User: The target is a response regulatory domain-containing protein from Rhizobiaceae.

Target sequence: MGGSARKLIVVDDDPVDVRFVMRAFSDAGSMIEITHVADAELASDRLDREAFDYILLDINMPGTSGMDLLKRLRGRARTAVTPVIMLSSSSSTADVNRAYENGANAYAVKPSTLSGYRDFAEGFTRFWVDVAVSP

Starting minibinder: QNILDFDSKEEAKENLKILEELIELFKEAKKEPPSEEKAEKVKKLKQKLEILFGFLEEAVAKGIFKNKIFKKQLKKLEEEFEKEVSQ

Structure prediction before any mutation:
Amino acid sequence: MGGSARKLIVVDDDPVDVRFVMRAFSDAGSMIEITHVADAELASDRLDREAFDYILLDINMPGTSGMDLLKRLRGRARTAVTPVIMLSSSSSTADVNRAYENGANAYAVKPSTLSGYRDFAEGFTRFWVDVAVSP
Amino acid sequence: QNILDFDSKEEAKENLKILEELIELFKEAKKEPPSEEKAEKVKKLKQKLEILFGFLEEAVAKGIFKNKIFKKQLKKLEEEFEKEVSQ
């Protein structure tokens, strides 16, 4: 029952959105150690060398997209079952369906408000960190 | 365990710089010809600005930033943004 820090990697090229995410988790008092990587190829390399409990993944990035990274991660033993939560500006049914088809565990749309980001971080923490059993 | 100080003077200065940059992008996007692409760009920039102002306004309300220069600059940027939204 010990409370130990969980490791979250955030893959997103937009430093403003990452700032919102990191502040929201801090405000929620989450026991999460956050690593940010702005590039899908750098994230791929990092995930080959280091285990993470959760991956928070944006779709739209220059170069390799988050969708392409997701497919790649699901083909690797280390990340085959690691929880991947999409956090994207897109609410399109096509993107949602494709993410789940490619093995995403959840899909959230980037909030449009301060309270939305806080709600996201609290919900993430309560389900993934406090309740869900990690593989 | 490293604890990030999101309300530090260093972070406040960086957030003010980001606000200035986002306001300029917002102004430039509003000058583009009418289109669905422009409307979506303007909407997303407005949302980012509102969120970032919210974080900074809370820090001021909590008394974390006592420097009058930072408060004055934040207020000036808030007024500039509100004017741009109302146009």

Reply: Every structure and every change in binding discussed here is a computed prediction, with no laboratory measurement behind it.

User: What does E11R do? Binder E11, in helix 1, forms a salt bridge with target R19.

Reply: Predicted affinity is lower. R11 puts a positive charge beside R19, which probably turns attraction into repulsion. The starting design remains the parent sequence.

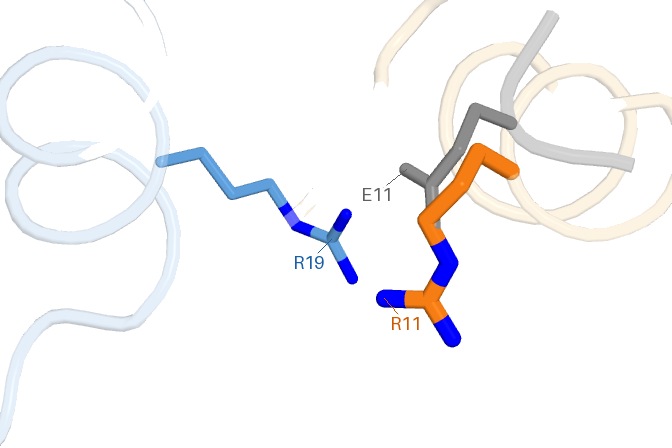
E11R beside target R19, with the old side chain gray, the new one orange and the target blue. In every panel, a dashed line is a polar contact in that particular model; the text follows the consensus of the predictions, so the two can differ.

User: How about D7N, I18L, F55Y and E58D? Loop residue D7 pairs with target R23, and I18 in helix 1 lies against R19. In helix 2, F55 contacts target F20, R23 and L114, while E58 pairs with R118.

Reply: This design underperforms in silico. L18 also reaches target V16, and Y55 adds a hydrogen bond to F20's backbone. However, N7 loses R23, and D58, though still paired with R118, sits near the target's acidic D27. The altered charge interactions may outweigh the gains.

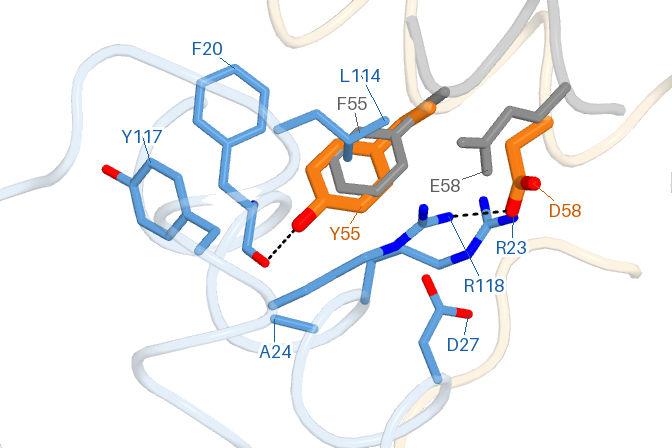
F55Y and E58D with target F20, R23, D27, L114 and R118.

User: And E11D, I51N and F55W? Besides E11 and F55, this changes I51 in helix 2, which nestles among target F20, S112, T113, L114 and Y117.

Reply: It is a much poorer predicted binder, with no reliable placement on the target. A polar asparagine plausibly suits that largely hydrophobic patch badly, though the shorter acid or bulkier ring could also be responsible.

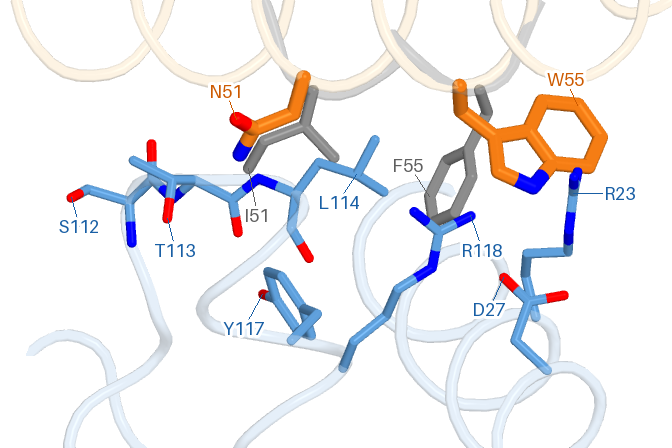
F55W and I51N laid onto the parent's pose, near target R23, L114 and Y117.

User: What about L4W, Q47L, K48F and F55K? Loop residue L4 grazes target M22. In helix 2, Q47 touches S112, K48 pairs with D14 and contacts V16 and F20, and F55 covers F20 and L114.

Reply: The calculation strongly disfavors it, and the binding arrangement is too uncertain to read contacts from. Removing the charge at 48 while adding one beside hydrophobic residues at 55 may be the problem.

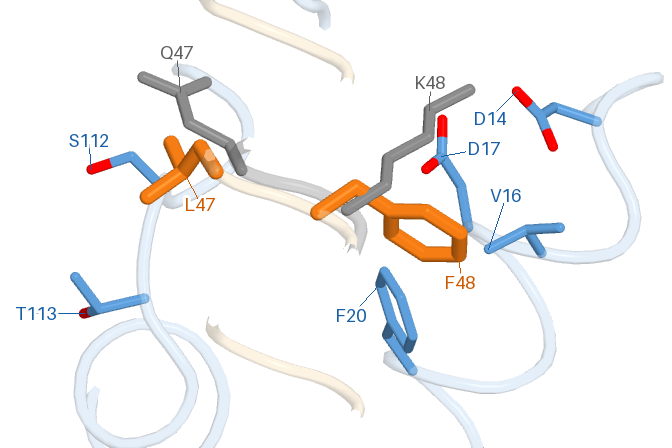
K48F and Q47L laid onto the parent's pose, near target D14, F20 and S112.

User: What happens with K44R? This helix 2 lysine only brushes target S89.

Reply: Predicted affinity is higher. R44 forms a salt bridge with target D17, probably helped by arginine's longer reach and broad charged tip. This becomes the parent sequence.

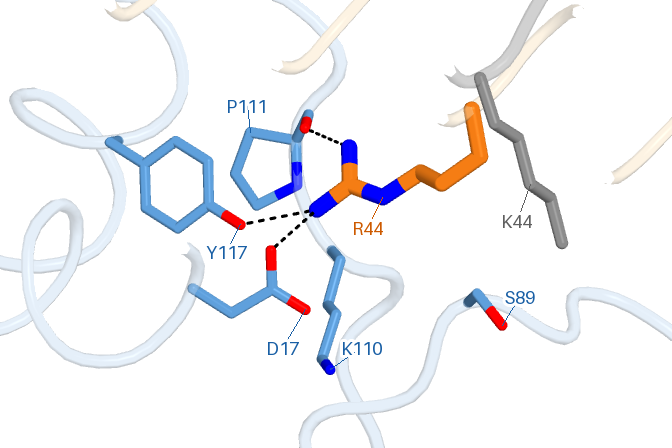
K44R with target D17, S89, K110, P111 and Y117.

User: And L22H? Binder L22, in helix 1, rests against target V16.

Reply: The prediction is about level, so the parent stays. H22 hardly reaches V16, while binder E58 gains a salt bridge to target R23. The leucine contact may be dispensable, or its loss offset.

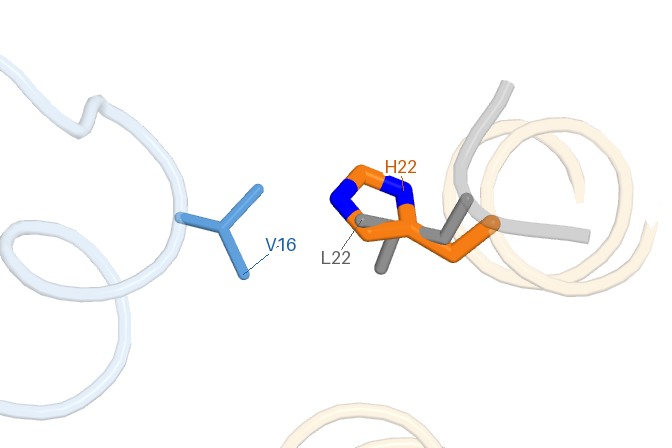
L22H beside target V16.

User: What about R44F with G54M? R44 pairs with target D17, and G54, also in helix 2, skims L114.

Reply: The design comes out far behind in the prediction and has no dependable docking position. Phenylalanine cannot form the salt bridge, and methionine might crowd L114, but their effects cannot be separated.

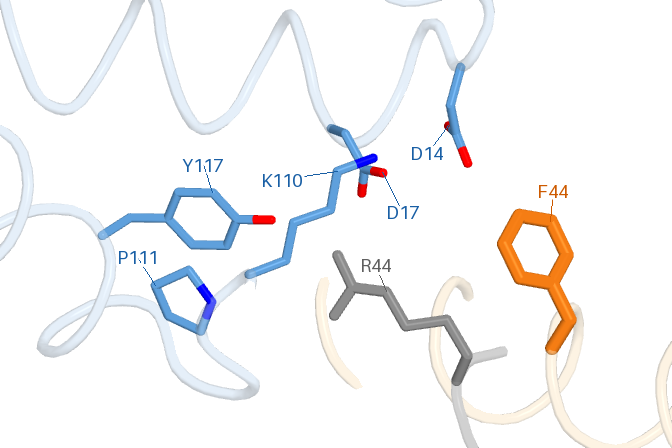
R44F with target D14, D17, K110, P111 and Y117.

User: How do N2D, F6H and L52E fare? In the loop, N2 hydrogen-bonds to the backbone of target I34, and F6 contacts M22, R23 and S26. L52, in helix 2, touches F20.

Reply: Predicted affinity is essentially unchanged, and the parent is retained. D2 and H6 lose their contacts, and binder E11 loses R19. E52 still touches F20 and pairs with both R19 and R23, which may compensate.

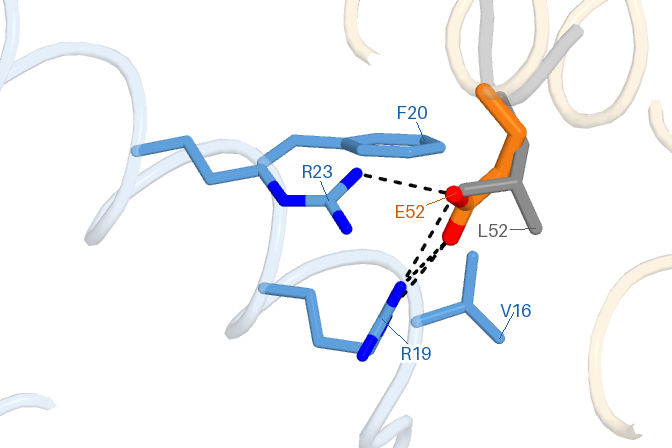
L52E with target V16, R19, F20 and R23.

User: And L22V, R44I, L52F and F55I? L22 touches target V16, R44 pairs with D17, and L52 and F55 both lie against F20.

Reply: This is a poorer predicted binder. F52 adds V16 and I55 keeps its predecessor's partners, but V22 scarcely reaches V16 and I44 makes no lasting contact. Losing the arginine is a likely contributor, even though binder K48 takes over D17.

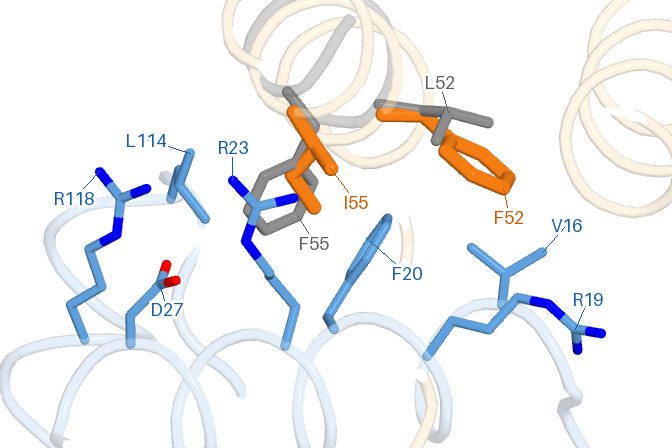
F55I and L52F with target V16, F20, R23 and L114.

User: What do F6P and D7G do in the loop? F6 contacts target M22, R23 and S26, while D7 now only grazes R23.

Reply: Together they outperform the parent in silico and are carried forward. P6 keeps R23 and S26, and G7 remains marginal. Binder E11 moves its salt bridge from R19 to R23, retaining a hydrogen bond to R19 that involves the backbone. Proline and glycine may reshape the loop to allow this.

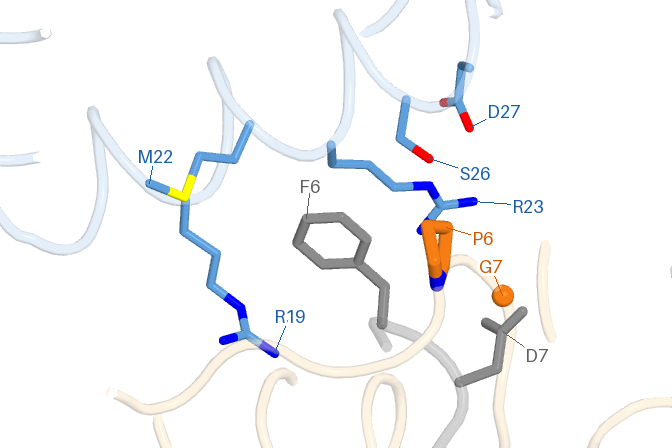
F6P and D7G with target R19, M22, R23 and S26.

User: How about L4P, I18S and Q73K? L4 now brushes target R19, I18 lies against it, and Q73, in helix 3, has no regular partner.

Reply: The calculation favors this design, making it the parent sequence. P4 settles against R19 and S18 hydrogen-bonds to it, while K73 stays uninvolved. Binder I3 gains target V18, and P6 gains M22. A snugger fit around R19 may explain the improvement, though no substitution is isolated.

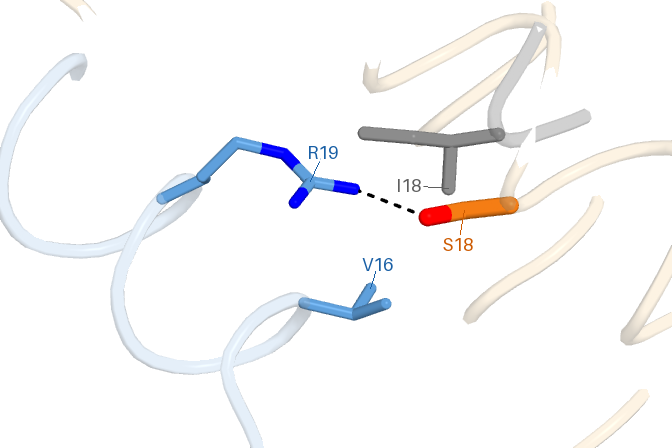
I18S with target V16 and R19.

User: And I3K with P6K? Loop residue I3 covers target P15, V18, R19, M22 and H36, and P6 touches M22, R23 and S26.

Reply: Predicted affinity is lower. Neither lysine holds a contact, and binder P4 also loses R19. Positive side chains probably suit this surface poorly, since it combines hydrophobic residues with arginines.

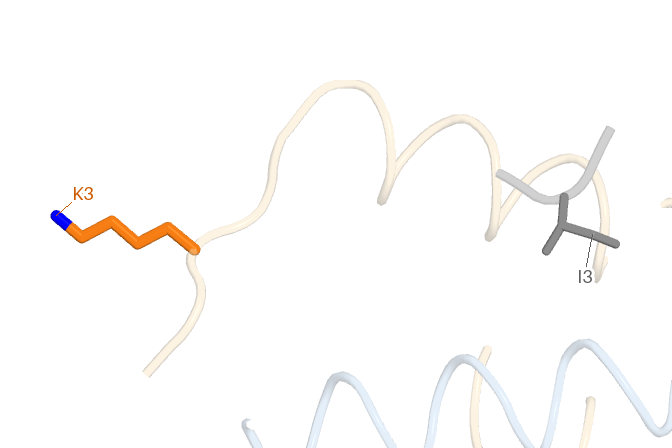
I3K with the old binder laid onto the new pose and no target residue near enough to draw.

User: What about I3T and Q47E? I3 covers that same patch, and Q47 touches target S112.

Reply: The design comes out roughly even, leaving the parent in place. T3 keeps only M22, and E47 still touches S112. The contacts do not explain why losing so much coverage costs so little.

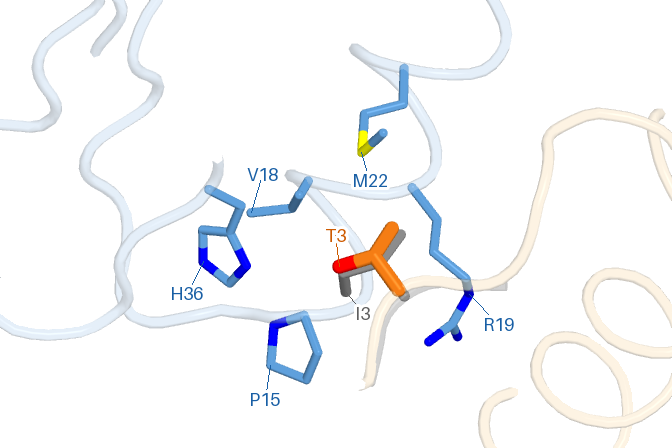
I3T with target P15, V18, R19, M22 and H36.

User: How do G7E, E11D, E14N and R44T fare? G7 skims target R23, E11 pairs with it, and binder E14, in helix 1, contacts R19 with a backbone hydrogen bond. R44 now pairs with D17, touches K110, and hydrogen-bonds to Y117 and P111's backbone.

Reply: They underperform badly in silico. E7, D11 and T44 have no persistent partners, and N14 hardly meets R19. The shorter side chains at 11, 14 and 44 probably cannot span the gaps.

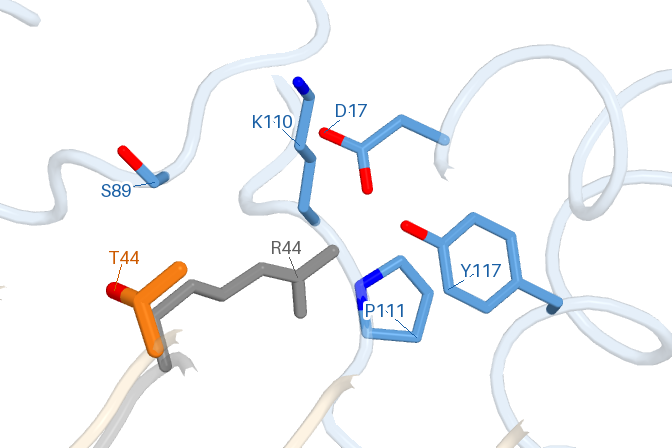
R44T with target D17, K110, P111 and Y117.

User: And E14V with R44M? Binder E14 holds target R19, and R44 has the network around D17.

Reply: Predicted affinity is much lower. V14 still touches R19 without the hydrogen bond, and M44 loses the whole network. Methionine is long but lacks arginine's charge and hydrogen-bond donors, which likely matters. Binder K48 picks up D17 without rescuing the design.

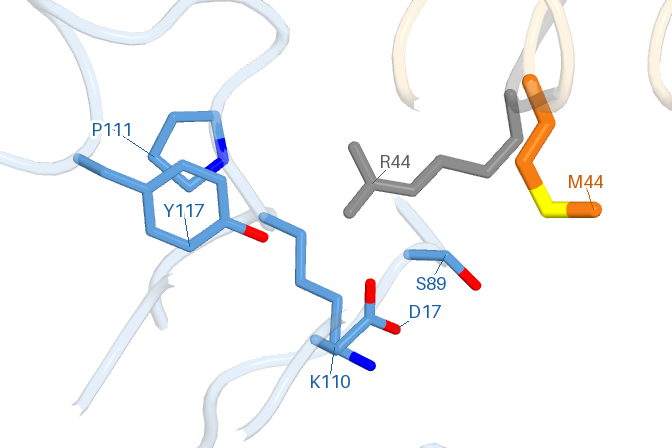
R44M with target D17, K110, P111 and Y117.

User: What about P4E, E11K and E58Q? P4 rests against target R19, E11 pairs with R23, and E58 pairs with R23 and R118.

Reply: This combination is heavily disfavored by the calculation. E4 and K11 lose their partners, Q58 manages only a hydrogen bond to R23, and the loop loses M22. Removing both acids that face R23 is a plausible cause.

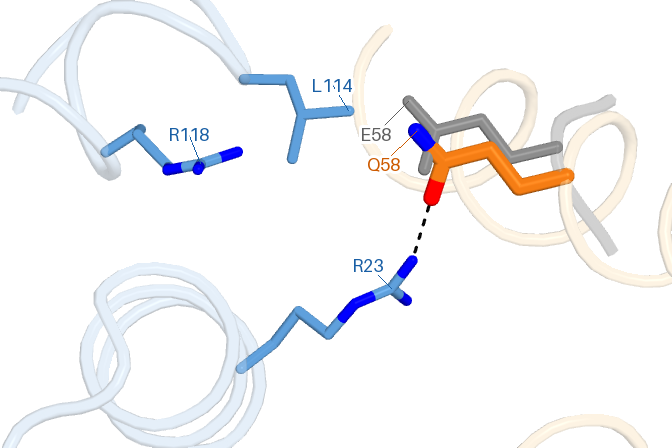
E58Q with target R23, L114 and R118.

User: How about I3M, G54A, F55M and V85A? I3 covers the patch around target M22, G54 skims L114, and F55 contacts F20, R23 and L114. V85, in helix 3, has no stable target contact.

Reply: This is a better predicted binder and becomes the parent sequence. M3 and M55 keep the same partners, A54 now sits against L114, and A85 stays uninvolved. The added methyl group and flexible methionines may improve the fit, but the credit belongs to the set.

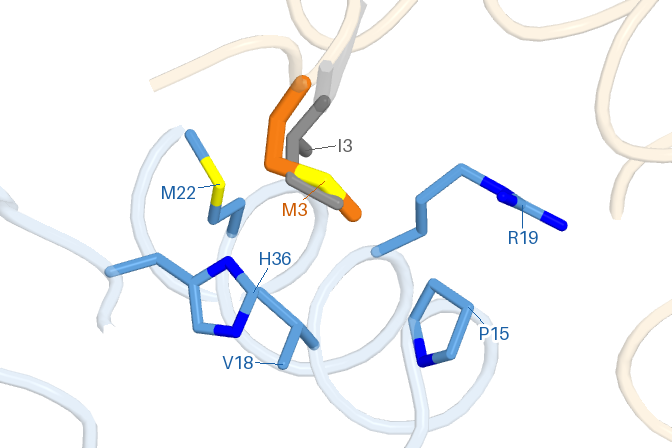
I3M with target P15, V18, R19, M22 and H36.

User: And S18L with E58D? S18 hydrogen-bonds to target R19, and E58 pairs with R23 and R118.

Reply: The pair comes out behind in the prediction. D58 keeps both salt bridges, but L18 touches R19 without a hydrogen bond. Binder E14 trades its close R19 contacts for a salt bridge, and binder K62 nears the like-charged R118. Either disturbance could contribute.

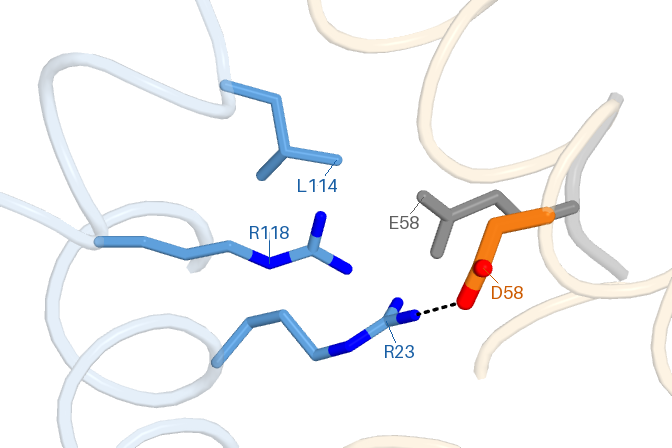
E58D with target R23, L114 and R118.

User: What does Q1S do? This terminal loop residue just brushes target H36.

Reply: Predicted affinity holds about steady, so the parent is kept. S1 is equally peripheral, suggesting that this position matters little, although binder M3 loses R19.

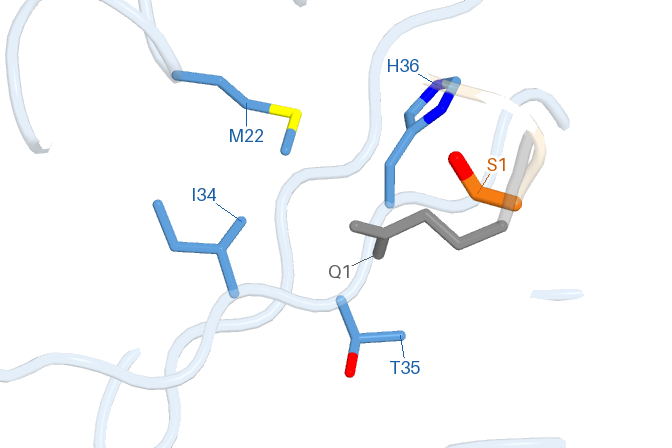
Q1S with target M22, I34, T35 and H36.

User: Which design is best overall, and what does this target want?

Reply: The best carries I3M, L4P, F6P, D7G, I18S, K44R, G54A, F55M, Q73K and V85A. It is a far better predicted binder than the start, with a confidently modelled interface.

Final sequence: QNMPDPGSKEEAKENLKSLEELIELFKEAKKEPPSEEKAEKVKRLKQKLEILFAMLEEAVAKGIFKNKIFKKKLKKLEEEFEKEASQ

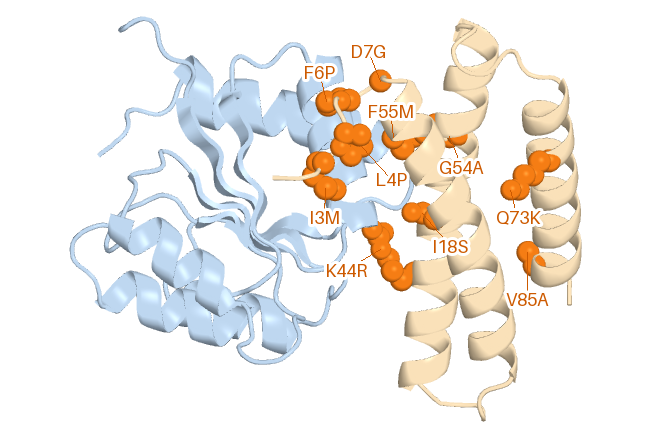
The final complex, with the target pale blue, the binder pale orange and side chains that differ from the start as orange spheres.

The predictions favor arginine at binder position 44, reaching target D17, P111 and Y117, and glutamate at 11, facing the target's R19 and R23. Single substitutions support both choices.

The remaining preferences rest on combined changes and retained contacts. Binder E58 pairs with target R23 and R118, and K48 with target D14. Hydrophobic I51, L52, A54 and M55 cover the target's F20 and L114 patch, although glutamate at 52 appears tolerable. Binder E14, N15 and the small, polar S18 hydrogen-bond to target R19. In the loop, the favored design lays M3, P4 and P6 across the surface around target R19 and M22, followed by G7.

The calculations argue against a positive charge at 11 or uncharged replacements at 44. More tentatively, they disfavor lysines at 3 and 6, shorter acids at 11 and 58, and asparagine at 51 or lysine at 55, where the target offers a largely hydrophobic surface.